# Reshaping a minibinder against a Tll0287-like protein

Our starting design is a helical minibinder of 63 residues. It rests its second and third helices, and the loop between them, against a Tll0287-like domain-containing protein from Pseudomonadota.

Here is the target: MKKTLILVLLLTGCATPGAVTQKPDPKQVDEMRATAKTLAMQLGGKLKAEMEANGPAAAVGVCKKIAPQIAADLSKQTGWKVGRVGTRVRNAETGTPDAWNAKALAEFSQRMKQGEKPDAMELAEVVAEPSGKYLRYAKAIAVQPLCLTCHGSPKDIPEGVKARLQAEYPMDKATGYSLGELRGAVVVKRPL

And here is the starting binder: SFEEELERFEERMRQRYGDDPEKMRYVEKMAAAMAEARERFGYEPDFDEEERILVRMLDRADQ

Computed backbone of the complex, before any changes:
């Protein structure tokens, strides 16, 4: 009676259905939504202030330095993992989606194709991972008019901005977006 | 209303850049994008803030 059969049952990937069907607590979702809004407002405010003061090319350099700091500070303040991920990645260290992030982005894309407006579009799930159960949250980021200055078609991006993007992000993939296209998401991950 | 604010924004930009076809073309593209975003996504900008950013960008285009 080797319980090799039990191990085979465990290897079949018969994930416990309850682990992915458990609904997030609405209060915890509200907290993650508020945190995501804080990230978006703090980063957006810093970027717009820099663009106004020194122009959009200078804002590229500020975003590279400040965006990770804002995300890290919020993560430290909450005890959670708070950040942004992109459908096309500008900052590989901080903006690369993991598997759940990529699934959330695909779902957002599908919901937008079905006519859902992205302005309040979010997803929250209880997720079982090898290290434990987590609440995972994503808030869609769609390309708005000002985003096109740095994320639009290469021929529509000002030359000074293109030069700064090449200098700061030589592996940048985050151009060629159209208005309303899914840019990415603000993401929050917390222990259950 | 959004339409009234957009009209005022466009008029101020035309007063500032109307003699510069390249800058005015960019303004018109941005205004069209704002109108489309309103219709598709309920876009609600702070028009004064967006104007200040756009003016800074267009005035620096000479660099």
């Amino acid at each position: 009676m080797k319980k090799t059969l039990i191990l085979v049952l465990l290897l079949t990937g018969c994930a416990t259905p309850g682990a992915v069907t458990q609904k997030p607590d609405p209060k915890q979702v509200d907290e993650m939504r508020a945190t995501a809004k804080t990230l978006a407002m703090q980063l957006g405010g810093k970027l717009k202030a820099e663009m106004e003061a020194n122009g959009p090319a200078a804002a590229v350099g500020v975003c590279k330095k400040i965006a990770p700091q804002i995300a890290a500070d919020l993560s430290k303040q909450t005890g959670w993992k708070v950040g942004r991920v992109g459908t096309r990645v500008r900052n590989a260290e901080t903006g690369t989606p993991d598997a759940w992030n990529a699934k959330a982005l695909a779902e957002f894309s599908q919901r937008m194709k079905q006519g859902e407006k992205p302005d309040a579009m979010e997803l929250a799930e209880v997720v079982a991972e090898p290290s434990g159960k987590y609440l995972r949250y994503a808030k869609a980021i769609a390309v708005q008019p000002l985003c096109l200055t740095c994320h639009g078609s290469p021929k529509d991006i000002p030359e000074g901005v293109k030069a700064r993007l090449q200098a700061e992000y030589p592996m940048d993939k985050a151009t060629g977006y159209s208005l309303g296209e899914l840019r990415g998401a603000v993401v929050v991950k917390r222990p259950l | 209303s959004f339409e009234e604010e957009l009209e005022r924004f466009e008029e101020r930009m035309r007063q500032r850049y109307g003699d510069d076809p390249e800058k005015m073309r960019y303004v018109e593209k941005m205004a069209a994008a704002m109108a489309e975003a309103r219709e598709r996504f309920g876009y609600e900008p702070d028009f004064d803030e967006e104007e200040r950013i756009l003016v800074r960008m267009l005035d620096r285009a000479d660099q």

Every structure and every effect on binding we discuss comes from a computer prediction, not from an experiment.

The binder's helix 2 lies across target P145 and L179, with a salt bridge from binder K29 to target D156. Helix 3 follows the target's surface from K48 to P56, setting binder I53 against target M51 and L146. Each trial alters the best design so far, which we call the incumbent.

## Trial 1: E36D

We begin on helix 2, where binder E36 leans on target L179, and shorten it to aspartate. The variant scores below the incumbent. It has no reliable pose, so we can only guess that the shorter side chain keeps the charge but lacks the reach.

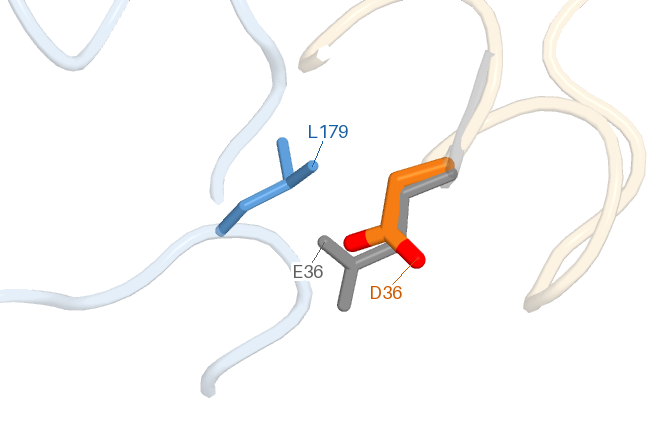
E36D beside target L179, with the old side chain in gray, the new one in orange and the target in blue. Only one of the repeated predictions is pictured each time, with dashes for its possible hydrogen bonds; a bond that most other predictions lack is treated as absent in the text.

## Trial 2: E49S

On helix 3, binder E49 lies against target K48 and forms a salt bridge with it. Swapping it for serine is predicted to be helpful, and we carry the change forward.

S49 hydrogen-bonds to target E52. Elsewhere, binder I53 trades target K48 for P56, binder Y26 reaches target P158, and binder R56 meets target G55. A small, neutral hydroxyl may suit a spot with both a positive and a negative neighbor.

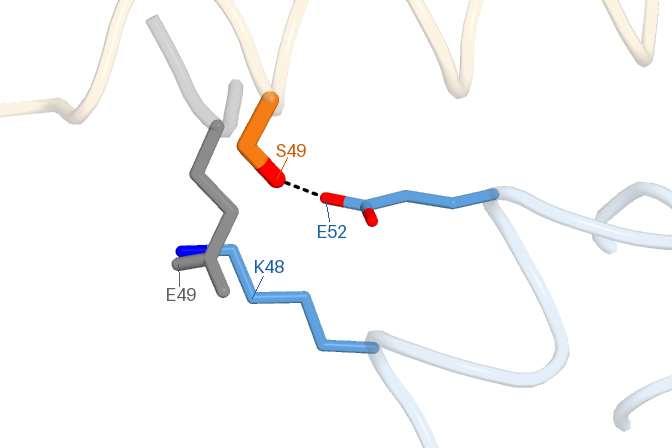
E49S with target K48 and E52.

## Trial 3: E36K

Now we reverse the charge of binder E36, still resting on target L179, by making it lysine. This change is predicted to be harmful, so glutamate stays. Lysine also lies against L179, and the contacts leave the drop unexplained.

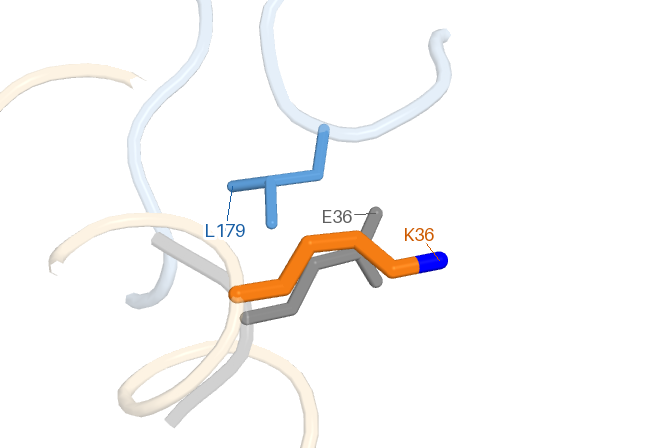
E36K next to target L179.

## Trial 4: Y26Q

Binder Y26, on helix 2, hydrogen-bonds to target T149 and sits against P158. With glutamine in its place, the design scores below the incumbent.

Q26 finds no lasting partner, and a few contacts gained elsewhere do not compensate. Glutamine can form hydrogen bonds, but it probably misses the reach of tyrosine and the flat ring that fits against proline.

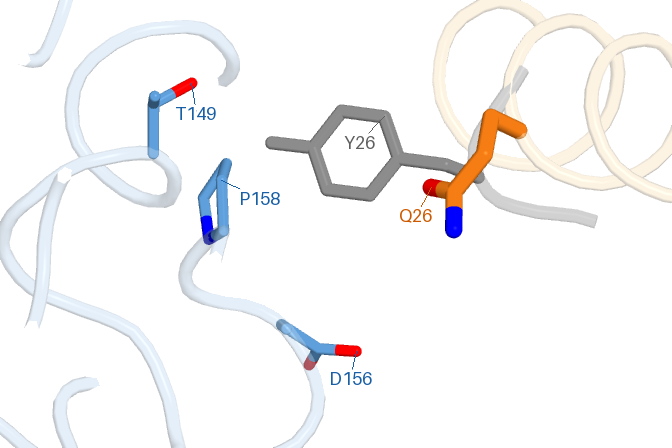
Y26Q among target T149, D156 and P158.

## Trial 5: K29E

Binder K29, also on helix 2, has mixed company: it pairs with target D156 but sits near the positive K155. We try glutamate. The change is predicted to be harmful, and the binder can no longer be placed with confidence. Plausibly, turning attraction to D156 into repulsion costs more than K155 can repay.

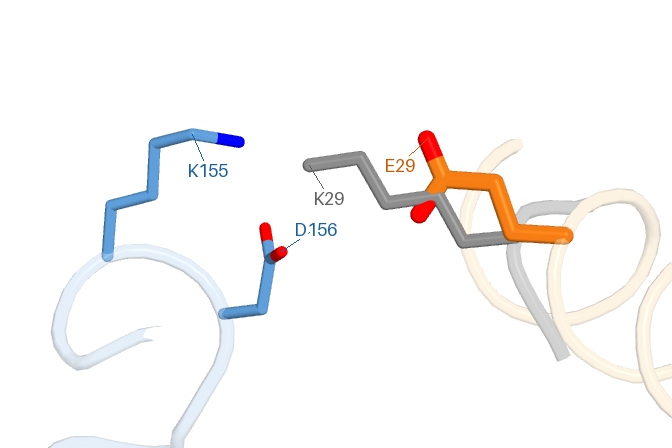
K29E near target K155 and D156.

## Trial 6: K29R

What if that same lysine, bridged to target D156 and close to K155, becomes arginine? The result scores above the incumbent and replaces it.

R29 lies along target K155 and hydrogen-bonds to its backbone, although the salt bridge is absent here. Binder Y26 shifts its hydrogen bond from target T149 to the backbone of D156. Arginine's broad, donor-rich tip may offer more ways to engage this loop while staying positive.

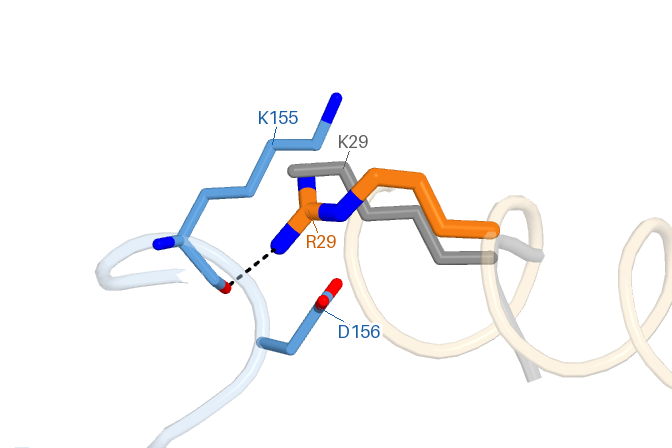
K29R with target K155 and D156.

## Trial 7: S49A

Alanine at binder position 49 removes the hydroxyl that bonds to target E52. This variant scores below the incumbent. A49 only grazes target K48 and E52, and binder I53 and M57 lose touch with target P56 and T149, respectively. Small size alone seems insufficient, which suggests that the hydrogen bond contributes.

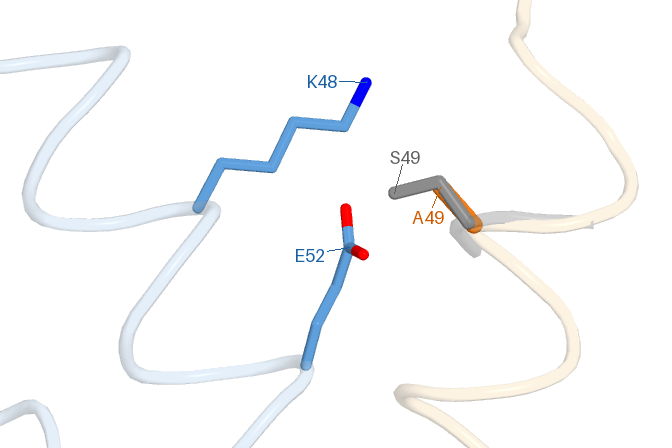
S49A beside target K48 and E52.

## Trial 8: S49E

Next, binder S49, the partner of target E52, goes back to its original glutamate. The reversal is predicted to be very harmful, and no dependable pose emerges. Repulsion from E52 may play a part, but the starting design accommodates this glutamate, so its cost appears to depend on the rest of the binder.

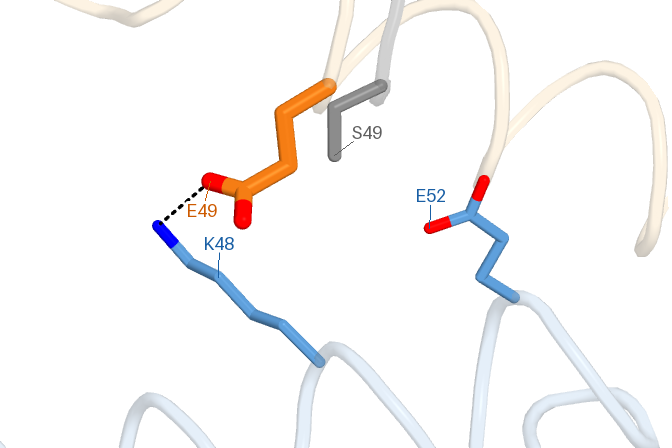
S49E near target K48 and E52.

## Trial 9: E36L

We return to binder E36 and offer its neighbor, target L179, a hydrophobic leucine. The design scores below the incumbent.

L36 still touches L179, while binder M57 loses target T149. Aspartate, lysine and leucine all fall short, so glutamate's length and charge may matter together, though the contacts do not show why.

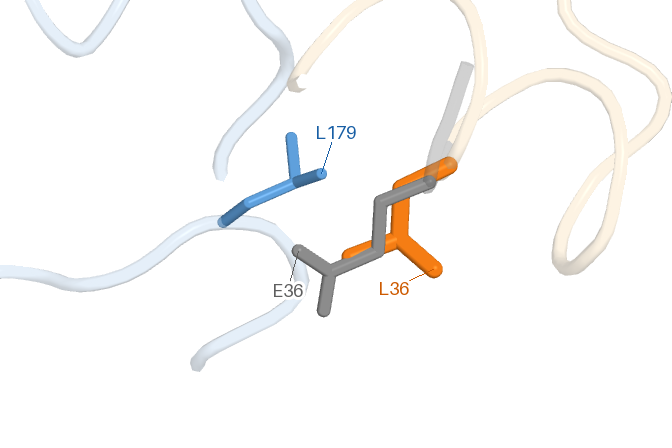
E36L alongside target L179.

## Trial 10: Y43W

In the binder's connecting loop, Y43 rests on target Q144 and P145. Enlarging it to tryptophan is predicted to be helpful, giving us a new incumbent.

W43 spreads over target D119, A142, V143 and Q144 and hydrogen-bonds to D119. Binder R29 also gains a salt bridge to target D156 as its backbone bond to K155 goes, and binder F41 settles on target P118. The indole likely suits this patch by combining a wide surface with a hydrogen-bond donor.

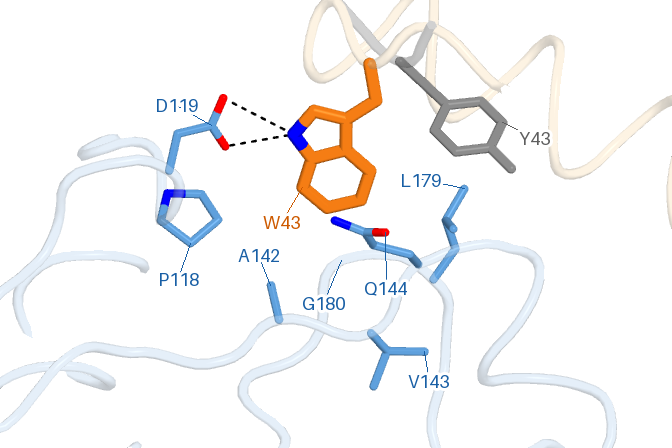
Y43W amid target residues including D119, A142, V143 and Q144.

## Trial 11: F41Y

Binder F41, near the end of helix 2, sits against target P118 and G180. Adding a hydroxyl to make tyrosine is predicted to be harmless but brings no clear gain, so we keep phenylalanine. Y41 touches the same residues, suggesting that the ring does the work.

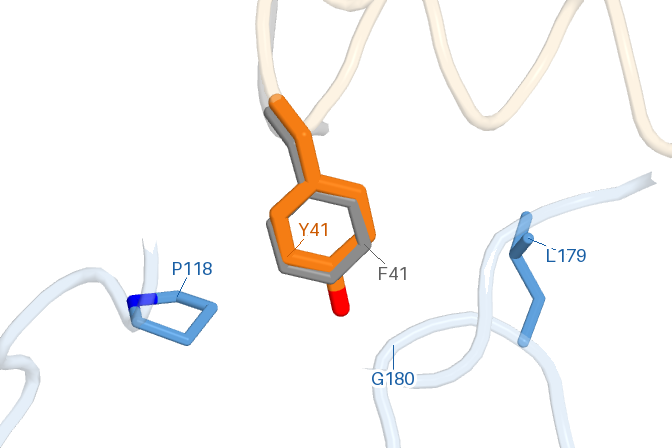
F41Y with target P118, L179 and G180.

## Trial 12: R40W

Next door, binder R40 only brushes target K117 and L179, and we replace it with tryptophan. The variant scores far below the incumbent.

W40 makes a backbone hydrogen bond with target K117, while binder R29 loses its packing against target D156. Those shifts hardly explain so large a fall; perhaps the rigid ring fits poorly, or the positive charge is missed.

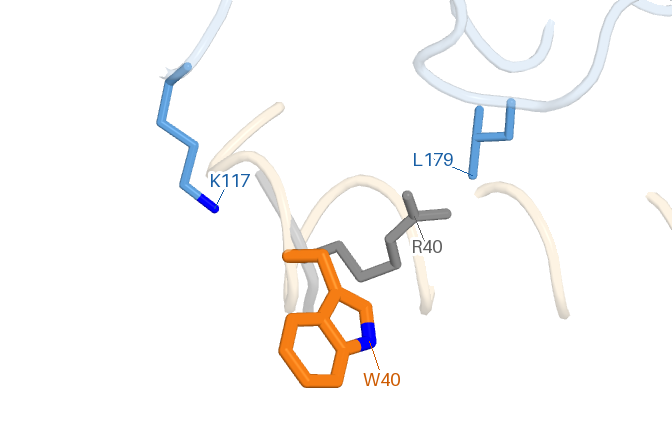
R40W beside target K117 and L179.

## Trial 13: A37G and E50I

Here two changes arrive together. Binder A37, lying on target P145 and L179 from helix 2, becomes glycine. Binder E50, skimming target L146 from helix 3, becomes isoleucine. The pair scores above the incumbent, and both are kept.

Yet G37 scarcely reaches L179, and I50 has no persistent target contact. The gains lie nearby: binder R40 hydrogen-bonds to the backbone of L179, and binder W43 meets P145 and L179 while giving up packing on target D119. Removing a methyl group might let these neighbors settle closer, but we cannot credit either change alone.

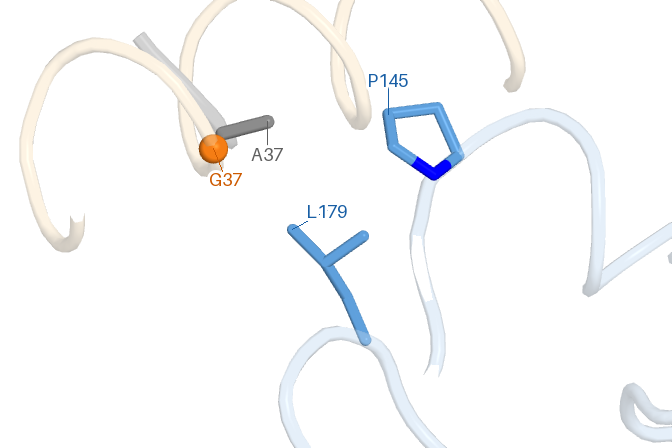
A37G next to target P145 and L179.

## Trial 14: D46Q

Binder D46, in the loop, forms a salt bridge with target K48. With glutamine there, the design scores about level with the incumbent, and aspartate stays. Q46 hydrogen-bonds to the same lysine, so a neutral polar partner appears sufficient.

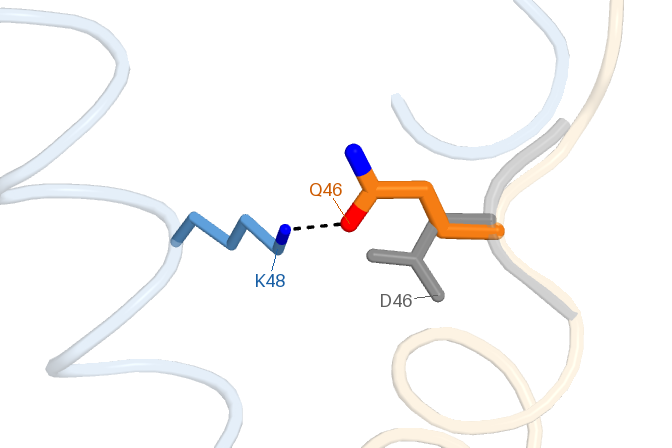
D46Q with target K48.

## Trial 15: S49E and I50M

On helix 3, binder S49, bonded to target E52, becomes glutamate, while binder I50, with no regular target partner, becomes methionine. Together they are predicted to be harmless, with no real advantage, and the incumbent stands.

E49 forms a salt bridge with target K48 but sits near the negative E52, and M50 reaches target L146. Meanwhile, binder R29 and D46 lose their salt bridges, and binder I53 leaves target P56. Gains and losses may cancel. Glutamate fares much better than in trial 8, but the incumbent has changed too, so we cannot say that methionine rescues it.

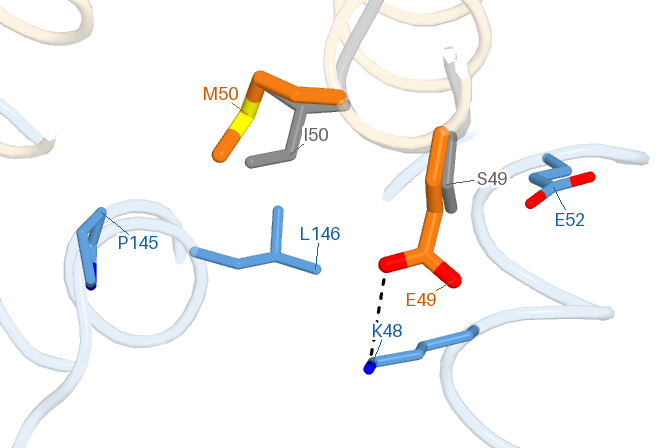
S49E and I50M among target K48, E52, P145 and L146.

## The design with K29R, A37G, Y43W, E49S and E50I

The best design overall comes from trial 13. It scores far above the start, and its interface is predicted with confidence.

Its sequence is: SFEEELERFEERMRQRYGDDPEKMRYVERMAAAMAEGRERFGWEPDFDSIERILVRMLDRADQ

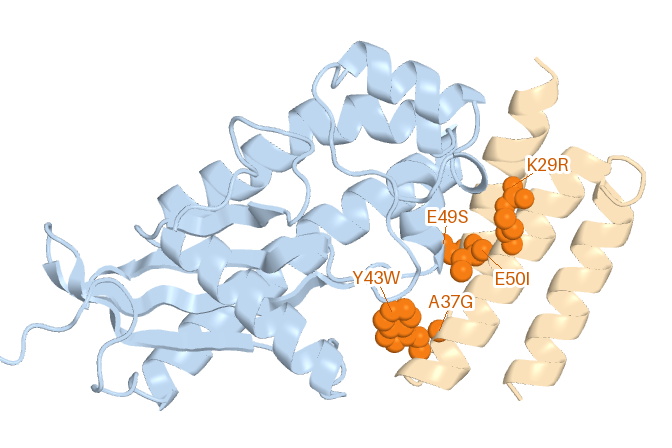
The whole final complex, with the target pale blue, the binder pale orange and the side chains that differ from the start as orange spheres.

So what does this target want? Along the binder's helix 2 and loop, the predictions favor aromatic rings near prolines: Y26 on target P158, phenylalanine or tyrosine at 41 on target P118, and W43 across target A142 to P145, bonded to D119. They also favor arginine at 29 for target K155 and D156, and E36 and R40 beside target L179. Binder M30, A33 and M34 cover target P145, though no trial tests them. G37 and I50 are supported only as a pair.

On helix 3, the predictions favor a small hydrogen-bonding side chain at 49 facing target E52, while loop position 46 serves target K48 with either aspartate or glutamine. Binder I53 and M57 supply hydrophobic packing, and R52, R56 and R60 engage target E52 and the nearby backbone, again untested.

The predictions argue against glutamine at 26, a negative charge at 29, aspartate, lysine or leucine at 36, and especially tryptophan at 40. At 49, alanine falls short, and glutamate can be very costly, depending on what surrounds it.